A phenylalanine on a helix of cingulin marks one end of the binding site, a strip of hydrophobic side chains bordered by polar and charged ones. The binder is a 71-residue miniprotein that meets it through its first and third helices. All structures and outcomes here are computed, and none has been tested experimentally.

Target sequence: MDKKELQKLEDEHNRKLRDLERLKMDLDDDFHKFSRETDNLLEALSYACRDSSFAEIQPYIFEIENNLDNYHQLYKSRIENVLEARHQENKNFHRKLEEKNV

Starting binder: MSLREAFERFASRFGDSPEFRELVERLARLVERRGPSIARAALILQRAVAEGRTEEEIEEIVRELIEEFSR

Modelled complex:
Amino acid sequence: MDKKELQKLEDEHNRKLRDLERLKMDLDDDFHKFSRETDNLLEALSYACRDSSFAEIQPYIFEIENNLDNYHQLYKSRIENVLEARHQENKNFHRKLEEKNV
Amino acid sequence: MSLREAFERFASRFGDSPEFRELVERLARLVERRGPSIARAALILQRAVAEGRTEEEIEEIVRELIEEFSR
């Protein structure tokens, strides 16, 4: 493999890794933002309804917390998919290098 | 942080248009003194985000809530 072919292969590999890292950061930012906003909302609700309405809002609070838990599981699954894609890209890159060094 | 501020911050992640912000402010004012109505509106908005609804869909949901609470 000449130097231009190797550089092309490395550039493509590095671009794919950068795209996956950007995706991971975006997923992290989205989840943490949603989590923080949900917590702020729950605190504001508890305060606004502290006197006489608290028991009446508990079913809604439970659902909001349940939605956050479900969103957390979705985030974990999406992160796992990104990490697996990165693993597969590294394997594919090393395979291409080995094929060219026959 | 007040309930109105929390509502507005949560809703701001869907859009920054002045029209959308005004709709959210109207909703917040309408529900401010209605405890169960506030909690229901909060759930509906939070669930819409979790479900990945578009800005246009969430805007329509907010308009429907405003109509409901204006009666």

Binder helix 1 lies along target Phe34, Glu37, Thr38 and Leu41, while helix 3 reaches from target Ile57 and Tyr60 past Ile64 to Phe34. Every mutation is made in the binder, on the running best, which is initially the starting design.

Trial 1 changes leucine 43 to lysine, where the leucine rests on target Glu63 and Ile64. The variant is predicted to bind worse. Lysine keeps both contacts and adds target Tyr60 but forms no salt bridge with Glu63, so its charge may go uncompensated on a partly hydrophobic surface.

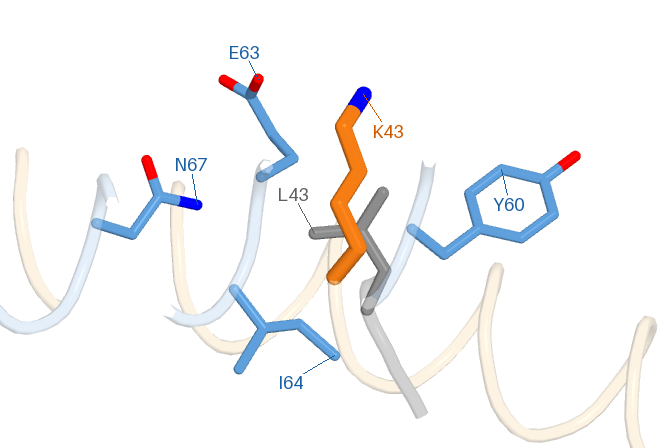
Leucine 43 to lysine, with the old side chain gray, the new one orange, and target Tyr60, Glu63, Ile64 and Asn67 blue. Throughout, dashed lines are the polar contacts of just the one model drawn; the description keeps to bonds found in a majority of the models.

Trial 2 mutates alanine 42 to tryptophan at a position facing target Leu41 and Leu45. Predicted affinity is much lower. Tryptophan retains only Leu41, and binder Phe7 loses its contact with that residue, suggesting too little room for the indole ring.

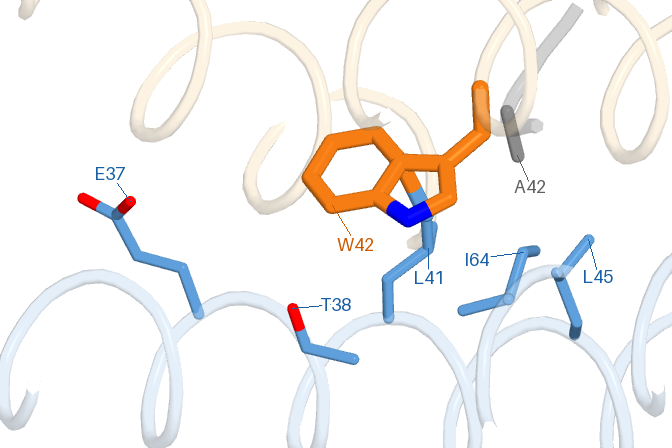
Alanine 42 to tryptophan, near target Leu41, Leu45 and Ile64.

Trial 3 returns to the contact with target Glu63 and Ile64, changing leucine 43 to valine. Predicted binding is much weaker. Valine touches both residues and Tyr60, and binder Arg47 gains a salt bridge to Glu63, so the contacts explain little. A β-branched side chain may suit this helical position poorly.

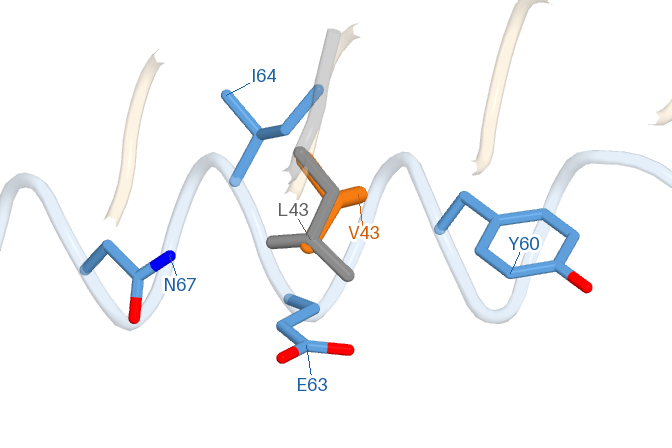
Leucine 43 to valine, beside target Tyr60, Glu63 and Ile64.

Trial 4 combines leucine 3 to valine, glycine 35 to proline and phenylalanine 69 to alanine. Leu3 contacts target Leu45, Gly35 grazes target Cys49 and Ile57, and Phe69 has no steady target contact. The combination is predicted to bind better and becomes the running best. Pro35 settles against target Cys49 and Ser52, while Val3 only brushes target Ala44 and Ala48. Proline may steady the start of helix 3, but its contribution is not isolated here.

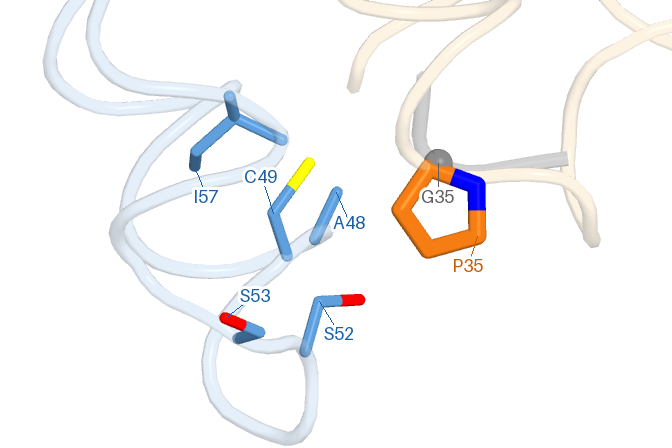
Glycine 35 to proline, near target Cys49, Ser52 and Ile57.

Trial 5 changes alanine 6 to valine, phenylalanine 10 to tyrosine and glutamine 46 to valine. Ala6 touches target Leu41, Phe10 covers target Phe34, Glu37, Thr38 and Leu41, and Gln46 hydrogen-bonds to target Thr38, Asn67 and the Ile64 backbone. The set is predicted to destabilize the complex greatly, leaving the binder's placement uncertain. Valine cannot make glutamine's side-chain hydrogen bonds, which is one plausible cause.

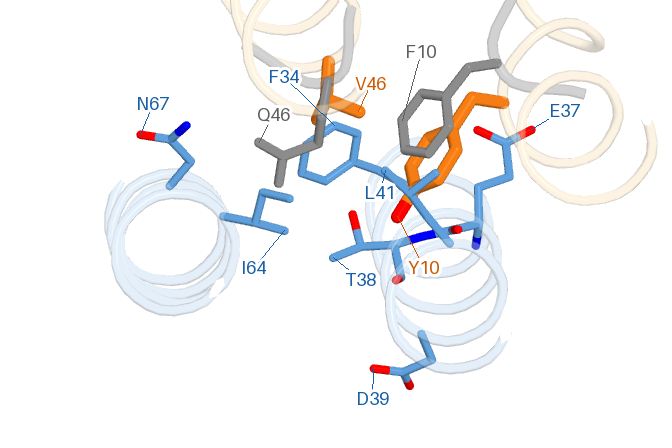
Glutamine 46 to valine and phenylalanine 10 to tyrosine, overlaid on the earlier pose with target Phe34, Thr38, Ile64 and Asn67.

Trial 6 introduces arginine 9 to lysine, phenylalanine 10 to leucine and alanine 50 to aspartate. Arg9 skims target Glu37 and Asn40, Phe10 spans target Phe34 to Leu41, and Ala50 meets target Phe34 and Tyr71. Predicted affinity is far lower, and no reliable arrangement emerges. A carboxylate against aromatic rings could be costly, although the other mutations may contribute.

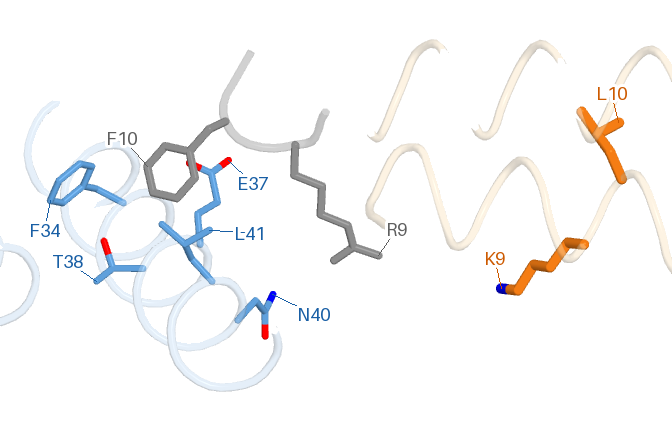
Phenylalanine 10 to leucine and arginine 9 to lysine, overlaid on the earlier pose with target Phe34, Glu37, Asn40 and Leu41.

Trial 7 changes alanine 11 to isoleucine, alanine 42 to glycine and glutamate 64 to arginine. Only Ala42 has steady target contacts, with Leu41 and Leu45. Predicted binding is stronger, and all three mutations are carried forward. Gly42 lightly touches target Leu41 and Ile64, and binder Ser12 gains a hydrogen bond to target Lys33. Removing the methyl group may ease a tight fit, though the other two mutations could act indirectly.

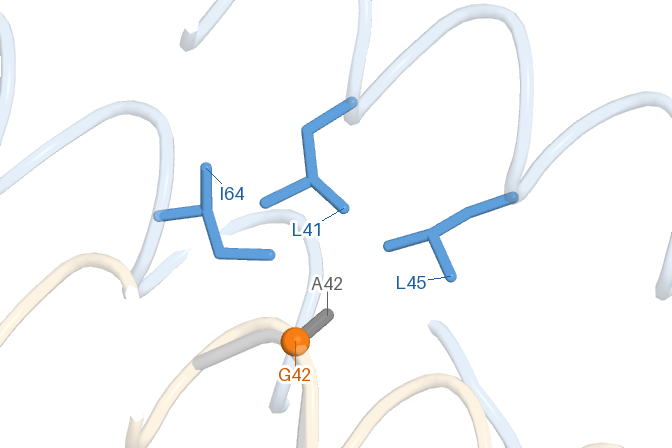
Alanine 42 to glycine, facing target Leu41, Leu45 and Ile64.

Trial 8 mutates methionine 1 to lysine, phenylalanine 7 to tyrosine and alanine 39 to glycine. Met1 lies against target Asn40, Phe7 against target Leu41, and Ala39 against target Ile57 and Tyr60. The variant is predicted to bind far worse and cannot be placed with confidence. Burying a hydroxyl near Leu41 or loosening helix 3 with another glycine might be responsible.

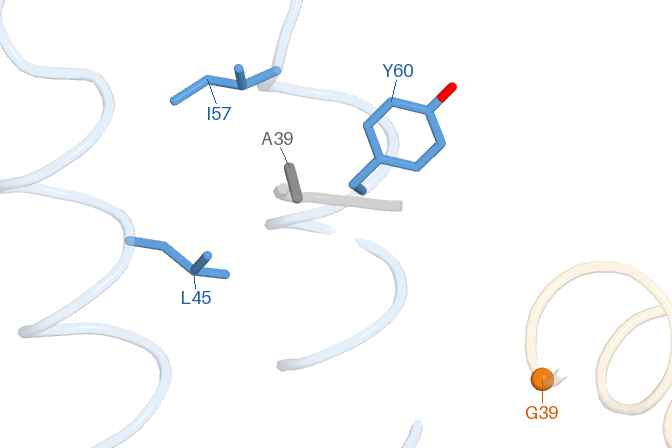
Alanine 39 to glycine, overlaid on the earlier pose with target Leu45, Ile57 and Tyr60.

Trial 9 combines phenylalanine 7 to leucine, alanine 39 to tryptophan and leucine 43 to isoleucine. Together the original residues cover target Leu41, Ile57, Tyr60, Glu63 and Ile64. Predicted binding is much weaker. Trp39 spreads widely, reaching target Leu42, Cys49 and Ile61 among others, but Leu7 hardly reaches target Leu41, and contacts with target Lys33 disappear. The large ring may shift the binder at the expense of helix 1.

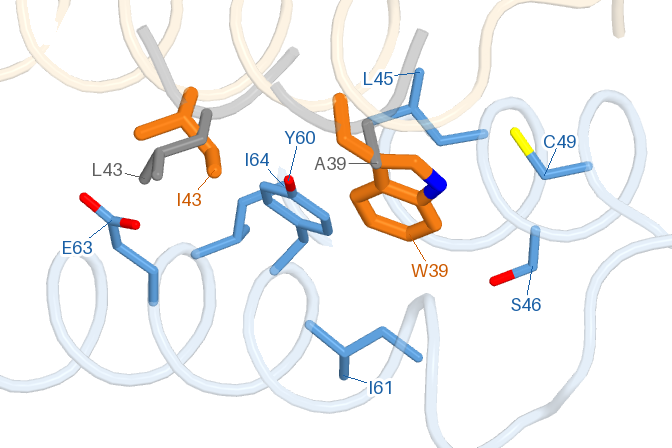
Alanine 39 to tryptophan and leucine 43 to isoleucine, among target Leu45, Cys49, Tyr60 and Ile64.

Trial 10 changes alanine 6 to arginine, arginine 13 to lysine and alanine 50 to serine. Arg13 forms salt bridges with target Asp30 and Glu37, while the alanines touch target Leu41, Phe34 and Tyr71. The mutations are predicted to destabilize the complex severely, with no dependable binding geometry. Polar groups probably suit those hydrophobic surfaces poorly, and lysine may bridge the carboxylates less well than arginine.

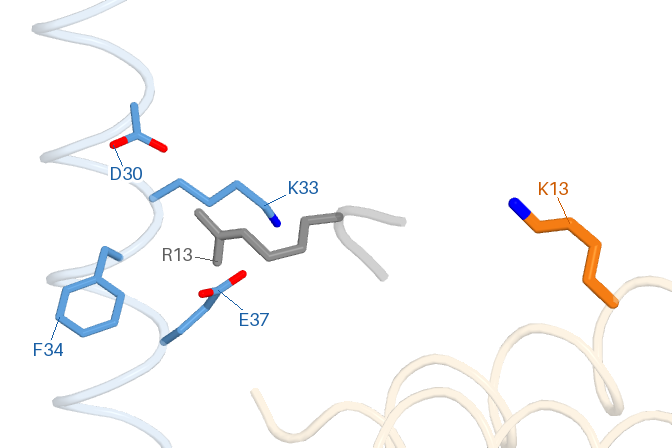
Arginine 13 to lysine, overlaid on the earlier pose with target Asp30, Lys33 and Glu37.

Trial 11 changes only phenylalanine 10 to valine, replacing the ring that covers target Phe34, Glu37, Thr38 and Leu41. Predicted affinity is about the same, and the running best stands. Valine keeps Glu37 and Leu41, while binder Arg13 loses its salt bridge to Glu37. Neither the ring nor that bridge appears essential.

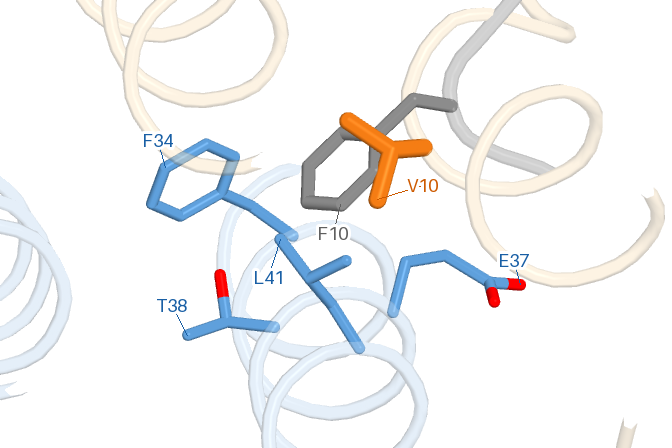
Phenylalanine 10 to valine, beside target Phe34, Glu37, Thr38 and Leu41.

Trial 12 introduces isoleucine 38 to glutamine, alanine 39 to phenylalanine and arginine 40 to isoleucine. Ile38 contacts target Leu45, Ala39 meets target Ile57 and Tyr60, and Arg40 also leans on Tyr60. This design is predicted to bind much worse. Phe39 adds target Leu45, Cys49 and Ile61, Gln38 only grazes the target, and Ile40 keeps Tyr60. Binder Phe10 loses target Thr38 and Leu41, again suggesting that bulk at position 39 displaces helix 1.

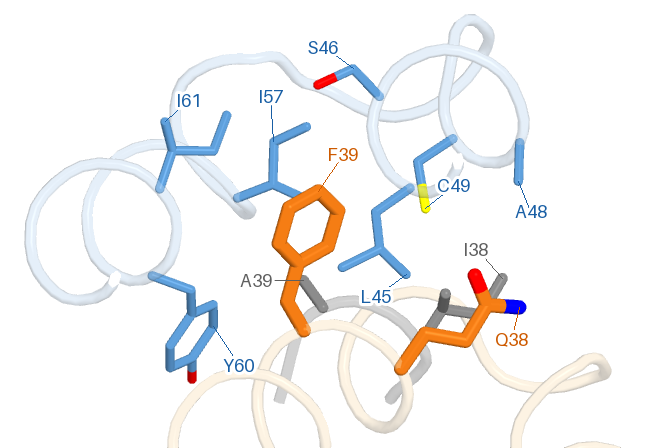
Alanine 39 to phenylalanine and isoleucine 38 to glutamine, near target Leu45, Cys49, Ile57 and Tyr60.

Trial 13 mutates alanine 6 to glutamine, proline 35 to leucine and leucine 43 to tyrosine. Ala6 touches target Leu41, Pro35 touches target Cys49 and Ser52, and Leu43 covers target Tyr60, Glu63 and Ile64. Predicted affinity is much lower. Tyr43 keeps the same partners and Leu35 meets target Ala48, Cys49 and Ile57, but binder Gln6 and Phe7 both lack the Leu41 contact. Disturbed packing there is a possible cause.

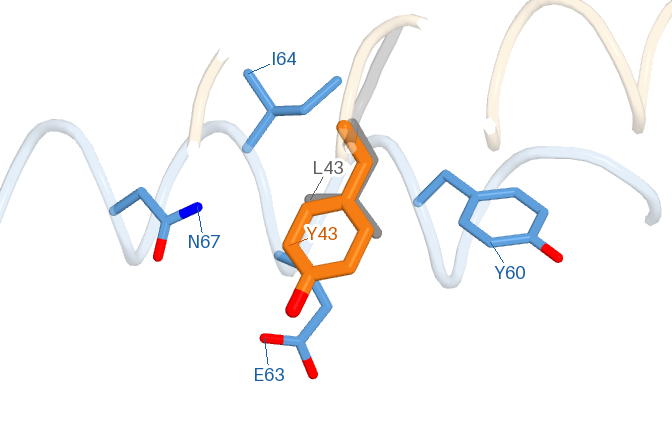
Leucine 43 to tyrosine, against target Tyr60, Glu63 and Ile64.

Trial 14 joins leucine 43 to tyrosine with serine 2 to valine and arginine 47 to histidine. Leu43 has the partners just described, while Ser2 and Arg47 brush target Ala44 and Asn67, respectively. Predicted binding is essentially unchanged, and the mutations are not kept. Tyr43 preserves leucine's contacts, and His47 hydrogen-bonds to Asn67. Tyrosine thus seems tolerable, pointing to position 6 or 35 in the previous loss.

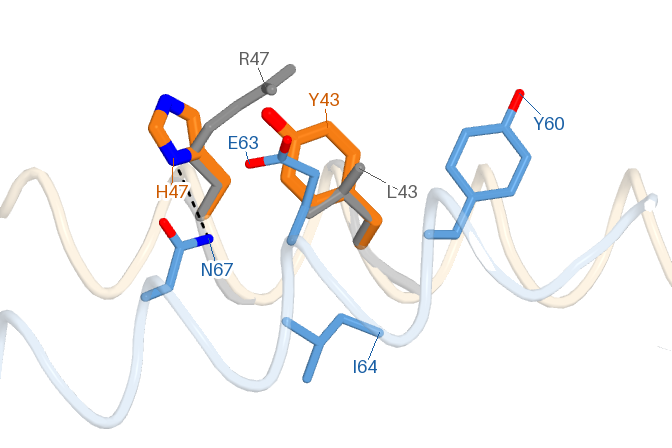
Leucine 43 to tyrosine and arginine 47 to histidine, beside target Tyr60, Glu63, Ile64 and Asn67.

Trial 15 changes phenylalanine 10 to tyrosine, isoleucine 38 to serine and glycine 42 to serine. Phe10 spans target Phe34 to Leu41, Ile38 contacts target Leu45, and Gly42 skims target Leu41 and Ile64. The set is predicted to destabilize the complex greatly, and the binder's position is unresolved. Each mutation brings a hydroxyl to a largely nonpolar interface, where shedding water may be costly.

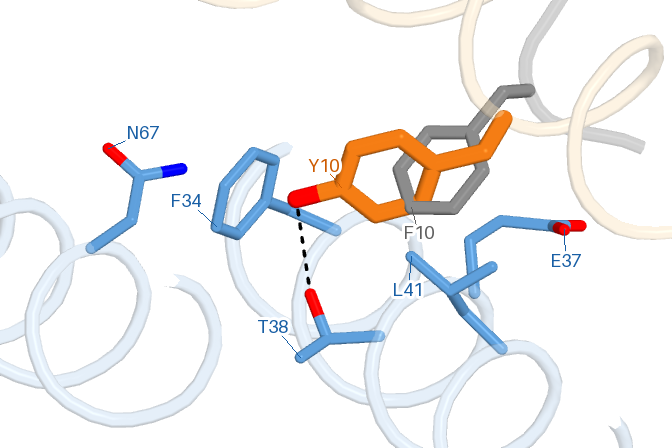
Phenylalanine 10 to tyrosine, overlaid on the earlier pose with target Phe34, Thr38 and Leu41.

Trial 16 mutates isoleucine 38 to alanine, shortening a side chain that rests on target Leu45. Predicted affinity is higher, making this the running best. Ala38 scarcely reaches Leu45, but binder Ala39 now contacts it, while a few contacts elsewhere lapse. Alanine may seat helix 3 more comfortably, and it also favors helical structure.

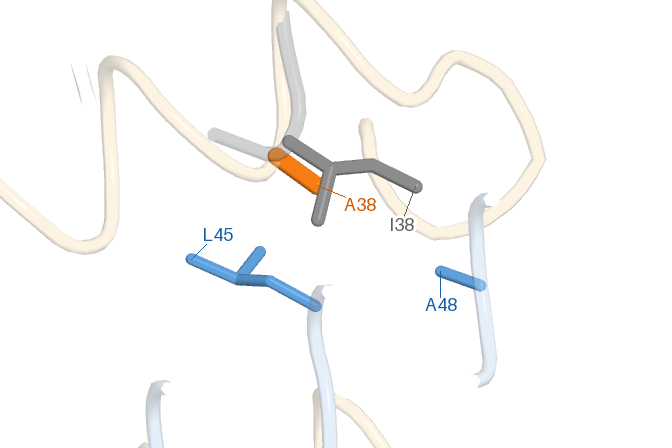
Isoleucine 38 to alanine, near target Leu45 and Ala48.

Trial 17 combines serine 2 to glutamine, arginine 9 to tyrosine and alanine 39 to phenylalanine. Ser2 grazes target Ala44, Arg9 grazes target Glu37 and Asn40, and Ala39 sits among target Leu45, Ile57 and Tyr60. The variant is predicted to bind worse. Tyr9 lies against target Arg36, Glu37 and Asn40, and Phe39 adds target Ser46, Cys49 and Ile61. These gains do not explain the decline, although crowding at position 39 would fit earlier trials.

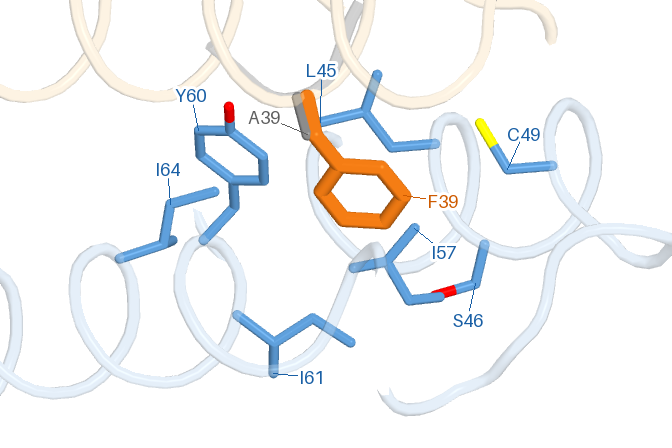
Alanine 39 to phenylalanine, among target Leu45, Cys49, Ile57, Tyr60 and Ile61.

Trial 18 changes arginine 47 to isoleucine, where the arginine lightly touches target Glu63 and Asn67. Predicted affinity is similar, and arginine stays. Isoleucine merely brushes Asn67, consistent with a peripheral position that contributes little.

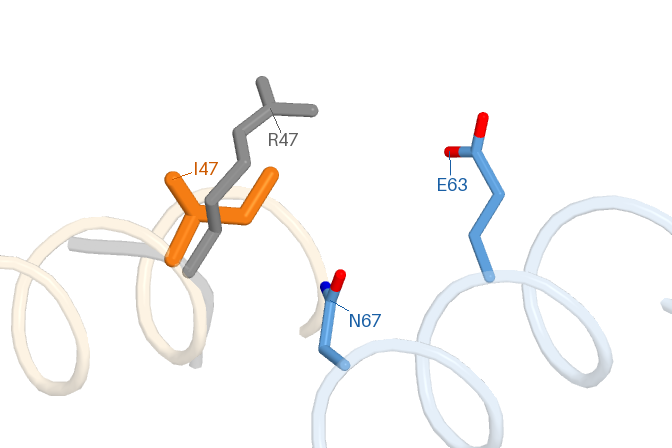
Arginine 47 to isoleucine, near target Glu63 and Asn67.

Trial 19 reverts proline 35 to glycine, removing a ring that contacts target Cys49. Predicted binding is about as strong, and the running best keeps proline. Glycine makes only glancing contacts with target Ala48, Cys49, Ser52 and Ile57. Proline seems dispensable in this background, which cautions against crediting it for trial 4.

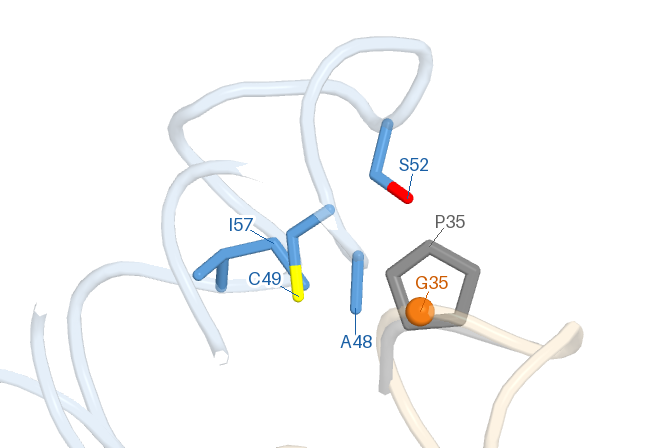
Proline 35 to glycine, near target Ala48, Cys49, Ser52 and Ile57.

The overall best is the design from trial 16, which is predicted to bind far better than the start and has a confidently modelled interface. Its changed residues are Val3, Pro35 and Ala69 from trial 4, Ile11, Gly42 and Arg64 from trial 7, and Ala38.

Final binder: MSVREAFERFISRFGDSPEFRELVERLARLVERRPPSAARAGLILQRAVAEGRTEEEIEEIVRRLIEEASR

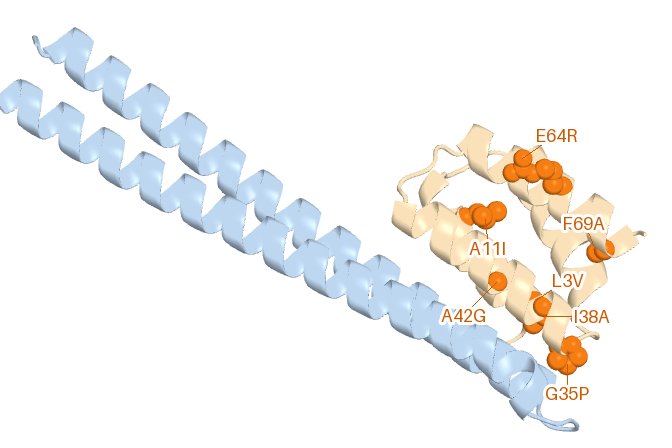
The final complex, with the target pale blue, the binder pale orange and side chains that differ from the start as orange spheres.

The predictions favor small residues where binder helix 3 crosses target Leu41, Leu45 and Ile57: alanine at 38 and 39, and glycine or alanine at 42. Around them, the favored binder keeps nonpolar Ala6 and Phe7 against target Leu41, Val49 and Ala50 against target Phe34, and Leu43 against target Ile64, where tyrosine also appears acceptable. Position 10 accepts phenylalanine or valine. The modelled polar anchors are binder Gln46, bonded to target Thr38, Asn67 and the Ile64 backbone, and binder Arg13, paired with target Asp30 and Glu37, although neither is mutated alone.

The predictions most directly disfavor tryptophan at 42 and lysine or valine at 43. Combined mutations also argue, less conclusively, against aromatic bulk at 39 and polar side chains at 6, 38 and 50. On this surface, a close fit of small side chains is generally predicted to serve better than extra contacts from large ones.